A tryptophan, the only one at this site, sits beside a tyrosine on a strand of the target, a tail protein from Alphaproteobacteria. The binder is a nanobody, numbered sequentially along its chain. None of these designs has been made or assayed, so structures and outcomes alike are computed.

Target: MITPGRLDLTVQRWSPFDYTIQLPVGIDFTGATAAMQARLYRDAPGEPILSLVNASSAGQGLSFTTETTDDIATSFLRIRINETTAEAILLNAGKAGADVVLAYDIHITGGGFAKTRWYEGALIVRAGATQ

Starting nanobody: QVQLQESGGGSVQAGGSLKLSCAASGRTLSDYFIGWFRQAPGQDREFVATILEDGSTVYADSVKGRFTISRDNAKNTGYLQMNSLKPEDTAVYYCAASPPFYTSSGKALVYWGQGTQVTVSS

Each trial mutates the incumbent, the best design so far.

## Trial 1: position 100

The starting design has no reliable pose, so its CDR3 Pro100 has no known contacts. Would Pro100 to Asp make a better binder?

Prediction: Probably not; it looks worse. The pose remains uncertain, leaving no contacts to explain why.

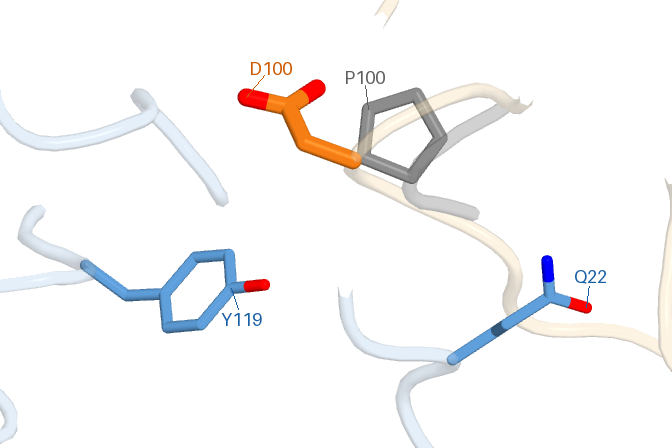
Pro100 to Asp near target Gln22 and Tyr119, with the old side chain gray, the new one orange and target residues blue. Dashes in these pictures mark polar contacts in a single prediction; a bond that most other predictions lack is treated as absent in the text.

## Trial 2: position 102

Tyr102, also in CDR3, likewise has no known contacts. Does Tyr102 to Leu gain or lose predicted affinity?

Prediction: It gains, and becomes the incumbent. A pose emerges in which Leu102 hydrogen-bonds backbone to backbone with target Thr20 and rests against Gln22 and Phe76. A flexible, nonaromatic side chain may fit this strand surface more easily.

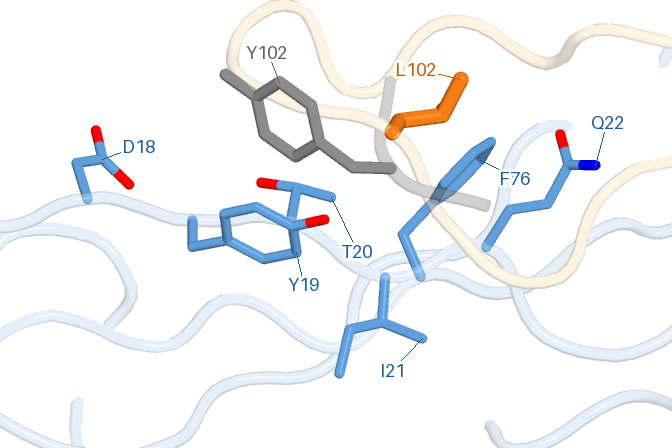
Tyr102 to Leu, with target Thr20, Gln22 and Phe76.

## Trial 3: positions 33 and 102

Phe33 in CDR1 lies against target Leu23 and Pro24, while Leu102 meets Thr20, Gln22 and Phe76. Do Phe33 to Val and Leu102 to Glu make a better or worse binder?

Prediction: A far worse one, with no dependable pose. Losing the ring or placing acid beside target Phe76 could be responsible; the pair cannot be separated.

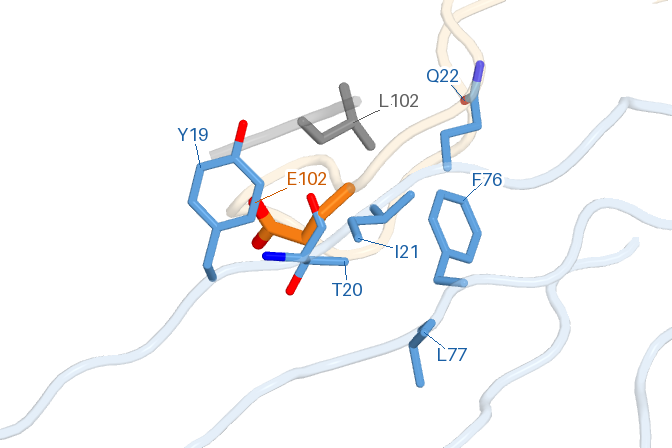
Leu102 to Glu, overlaid on the earlier pose near target Thr20, Gln22 and Phe76.

## Trial 4: position 102

Leu102 bonds to target Thr20 and touches Gln22 and Phe76. Does Leu102 to Val weaken the modelled hold?

Prediction: No, the hold is about the same, and leucine stays. Val102 keeps the Gln22 and Phe76 contacts but loses the backbone bond, while binder Trp112 reaches target Ile72. A smaller nonpolar group apparently suffices.

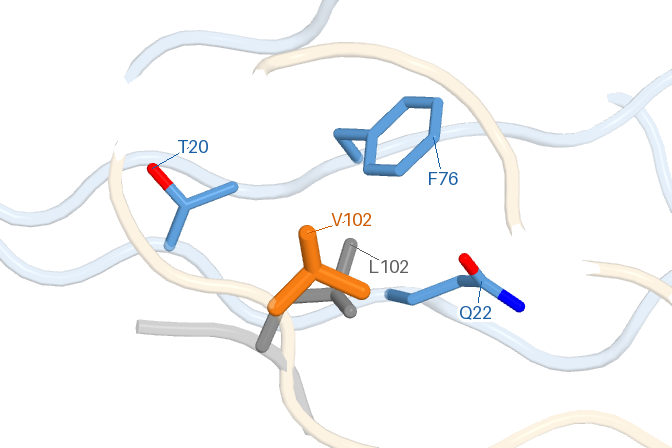
Leu102 to Val, with target Thr20, Gln22 and Phe76.

## Trial 5: positions 52 and 99

Leu52 in CDR2 nestles against target Ile2, Pro24 and Trp118, and the backbone of CDR3 Pro99 hydrogen-bonds to Gln22. How does predicted affinity respond to Leu52 to Phe with Pro99 to Ala?

Prediction: It falls sharply, and the pose becomes unreliable. Phenylalanine may crowd the hydrophobic patch, or alanine may loosen CDR3.

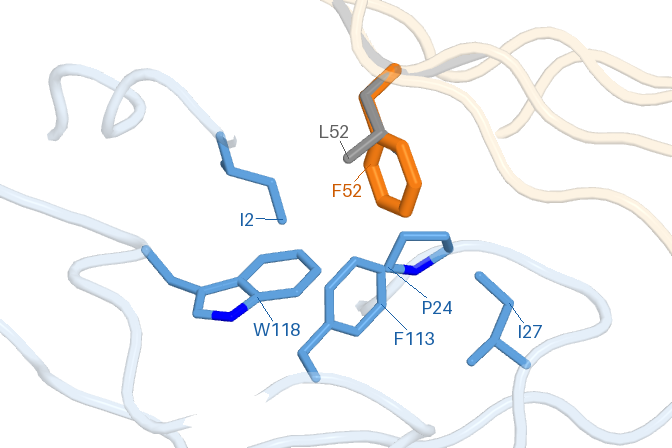
Leu52 to Phe, overlaid on the earlier pose near target Ile2, Pro24 and Trp118.

## Trial 6: positions 107 and 108

In CDR3, Lys107 grazes target Gln22, Glu67 and Phe76; Ala108 touches Thr74 and bonds through its backbone to Glu67. Do Lys107 to Tyr and Ala108 to Gln damage the interface?

Prediction: Yes, binding likely suffers greatly, and no trustworthy pose remains. Both side chains grow, so crowding is plausible, though neither can be singled out.

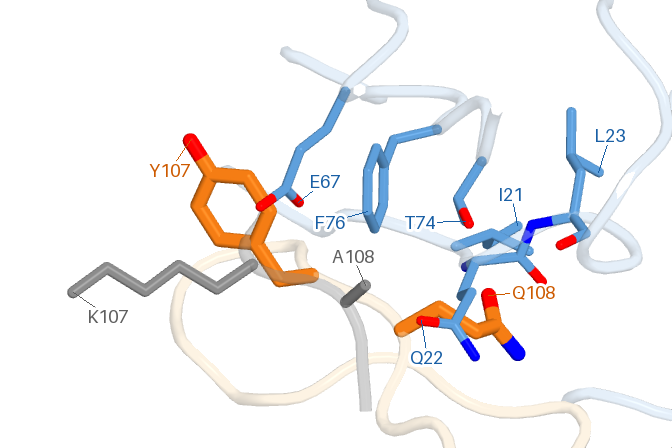
Lys107 to Tyr and Ala108 to Gln, overlaid on the earlier pose near target Glu67, Thr74 and Phe76.

## Trial 7: positions 33 and 53

Phe33 covers target Leu23 and Pro24, and CDR2 Glu53 just brushes Gly5. Would Phe33 to Tyr with Glu53 to His improve the binder?

Prediction: Probably, yes, and both carry forward. Tyr33 keeps the ring contacts and adds hydrogen bonds to target Tyr119 and the Gln22 backbone. His53 settles against Gly5, and binder Trp112 meets target Ile72. The new hydroxyl is an appealing explanation, but either mutation could contribute.

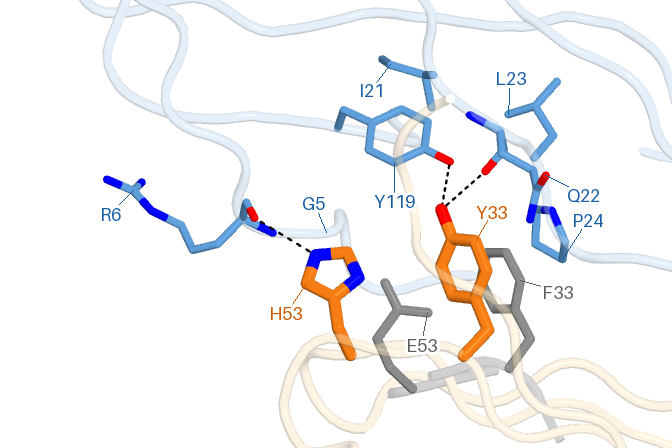
Phe33 to Tyr and Glu53 to His, with target Gly5, Gln22, Pro24 and Tyr119.

## Trial 8: position 102

Leu102 now lies against target Thr20 and Phe76, retaining its backbone bond. Does Leu102 to Arg gain or lose predicted affinity?

Prediction: Neither, so leucine remains. Arg102 preserves those contacts and adds a salt bridge to target Glu67. Its hydrocarbon stem probably substitutes for leucine, while the cost of shedding water may offset the bridge.

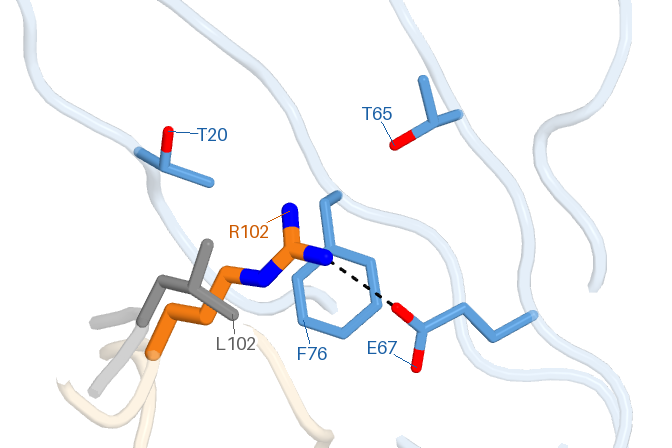
Leu102 to Arg, with target Thr20, Glu67 and Phe76.

## Trial 9: position 54

Asp54 in CDR2 skims target Thr3, Pro4 and Gly5. Does Asp54 to Ser give a better or worse binder?

Prediction: A far better one, the new incumbent. Ser54 fits against Thr3 and hydrogen-bonds to its backbone, although binder Trp112 leaves target Ile72. A small, neutral hydrogen-bond donor probably approaches this loop more easily than a carboxylate.

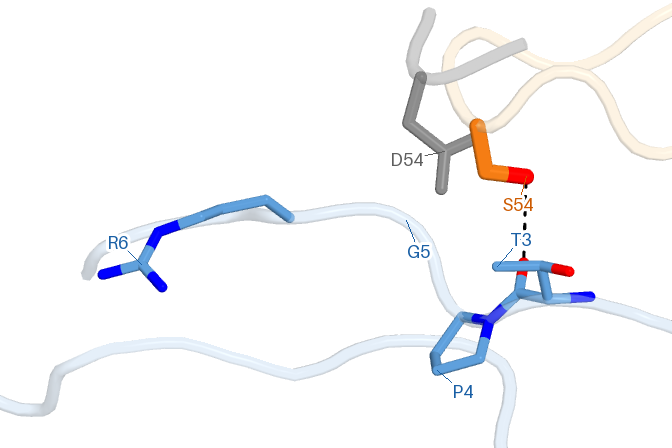
Asp54 to Ser, with target Thr3, Pro4 and Gly5.

## Trial 10: position 107

Lys107 makes only glancing contact with target Glu67 and Phe76. Does Lys107 to Ala reduce the modelled hold?

Prediction: No, it is essentially unaffected, and the incumbent stands. Ala107 has no persistent target contact, and binder Leu102 loses touch with target Gln22. The lysine seems to contribute little.

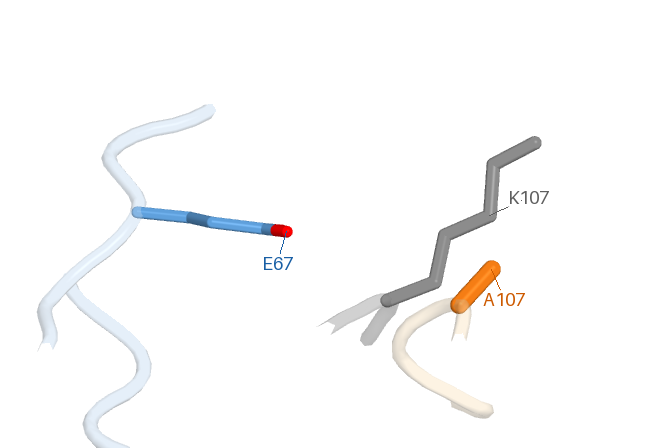
Lys107 to Ala, with target Glu67.

## Trial 11: position 33

Tyr33 covers target Leu23 and Pro24 and bonds to Gln22 and Tyr119. What does Tyr33 to Glu do to predicted affinity?

Prediction: It drops steeply. Glu33 retains only Pro24. Binder Pro99 and Pro100 also lose their backbone bonds to target Gln22, and His53 leaves Gly5, suggesting that the ring helps seat the neighboring loops.

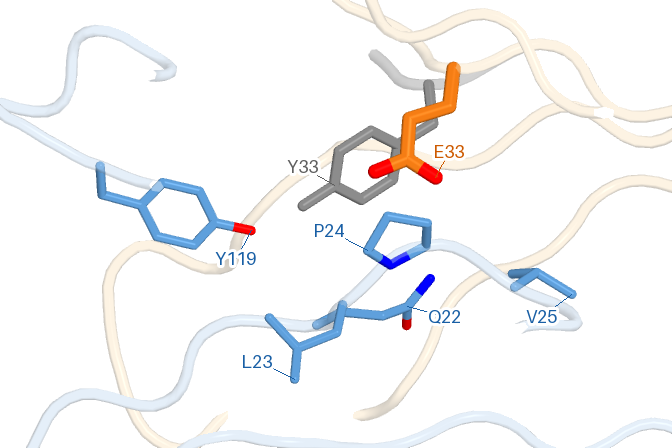
Tyr33 to Glu, with target Gln22, Leu23, Pro24 and Tyr119.

## Trial 12: position 109

The backbone of CDR3 Leu109 hydrogen-bonds to target Gln22. Does Leu109 to Ile harm the interface?

Prediction: No, binding likely holds, and the incumbent is kept. Ile109 makes the same bond, though binder Leu102 slips off target Gln22. A backbone contact presumably tolerates this similar side chain.

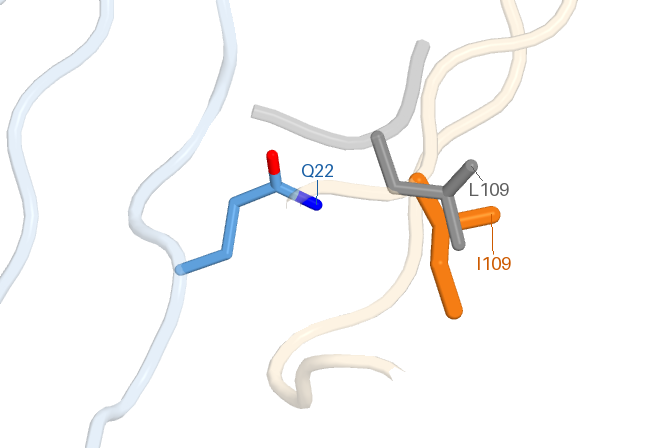
Leu109 to Ile, with target Gln22.

## Trial 13: position 54

Ser54 touches target Thr3 and bonds to its backbone. Would Ser54 to Tyr make a better binder?

Prediction: Probably not; it looks far worse. Tyr54 lies against target Gly5 and Arg6, without the Thr3 bond. Binder Ala108 gains target Thr74, but His53 loses Gly5 and Leu102 loses Gln22. The ring seems too large for serine's place.

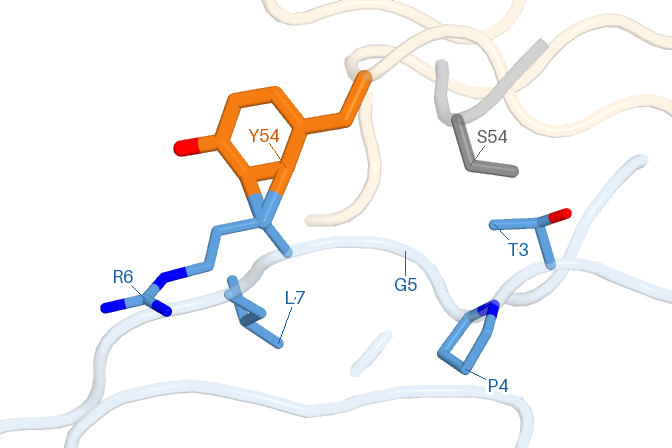
Ser54 to Tyr, with target Thr3, Gly5 and Arg6.

## Trial 14: position 100

Pro100 hydrogen-bonds backbone to backbone with target Gln22. Does Pro100 to Arg gain or lose predicted affinity?

Prediction: It loses heavily. Arg100 keeps that bond and adds one to the backbone of target Arg6. Binder Leu52 gains target Ile2 and Ala108 gains Glu67 and Thr74, while Leu102 stops resting against Thr20. These contacts hardly explain the loss; since aspartate also fared worse, proline's rigidity may matter.

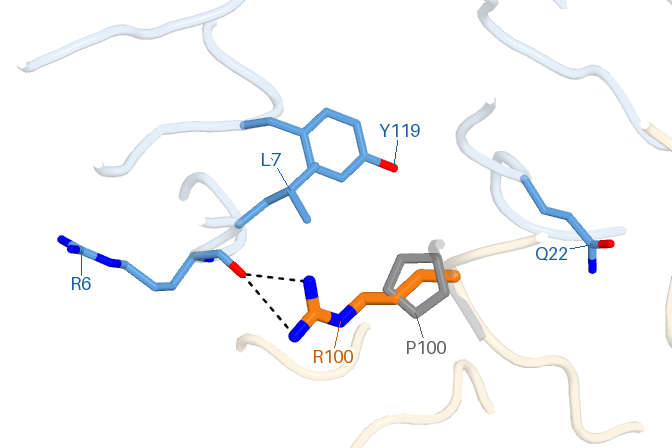
Pro100 to Arg, with target Arg6, Gln22 and Tyr119.

## Trial 15: positions 33 and 54

Tyr33 engages target Gln22, Leu23, Pro24 and Tyr119, while Ser54 bonds to Thr3. Do Tyr33 to Asp and Ser54 to Tyr make a better or worse binder?

Prediction: A much worse one. Asp33 scarcely reaches Pro24, and Tyr54 lies along Thr3, Pro4 and Gly5 without serine's bond. Binder Phe101 gains target Ile21 and Tyr119, but Leu52 loses Trp118 and His53 loses Gly5. Tyr54 was costly alone, so aspartate's share is unclear here.

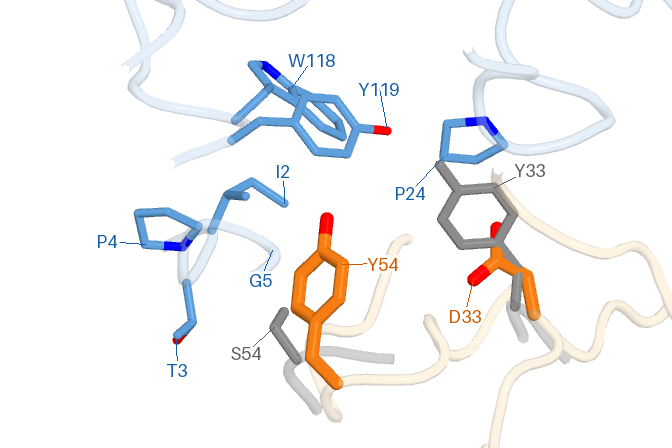
Tyr33 to Asp and Ser54 to Tyr, with target Thr3, Pro4, Gly5 and Pro24.

## Trial 16: position 33

Tyr33 has the same four target partners. Does Tyr33 to Asp alone weaken the modelled hold?

Prediction: Yes, greatly. Asp33 loses both hydrogen bonds and the Leu23 contact, only brushing Pro24. As with glutamate, an acid seems a poor substitute for a ring on this nonpolar surface.

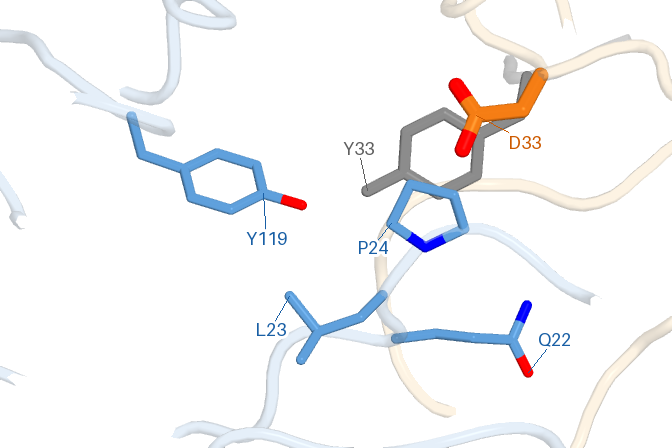
Tyr33 to Asp, with target Gln22, Leu23, Pro24 and Tyr119.

## What the target wants

The best design comes from trial 9 and carries Phe33 to Tyr, Glu53 to His, Asp54 to Ser and Tyr102 to Leu. It is predicted to be far better than the start, with a confidently modelled interface.

Final nanobody: QVQLQESGGGSVQAGGSLKLSCAASGRTLSDYYIGWFRQAPGQDREFVATILHSGSTVYADSVKGRFTISRDNAKNTGYLQMNSLKPEDTAVYYCAASPPFLTSSGKALVYWGQGTQVTVSS

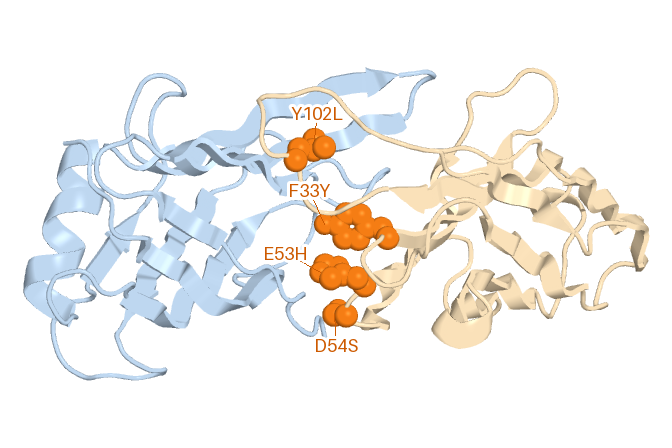
The final complex, with the target pale blue, the binder pale orange and mutated side chains as orange spheres.

The predictions favor an aromatic ring at binder position 33 over target Leu23 and Pro24, with tyrosine also supplying hydrogen bonds. They favor small, neutral serine at 54 against target Thr3, and proline at 100, whose backbone joins those of Pro99 and Leu109 in bonding to target Gln22. Position 102 accepts leucine, valine or arginine beside target Phe76.

Binder Leu52 covers target Pro24 and Trp118, and His53 meets Gly5, though neither position was changed alone. Framework Phe37 and Phe47, never varied, extend the interface around target Gly26.

The predictions argue against acids at binder position 33, aspartate or tyrosine at 54, aspartate or arginine at 100, and tyrosine at 102. The paired mutations at 52 and 99, and at 107 and 108, also look best avoided.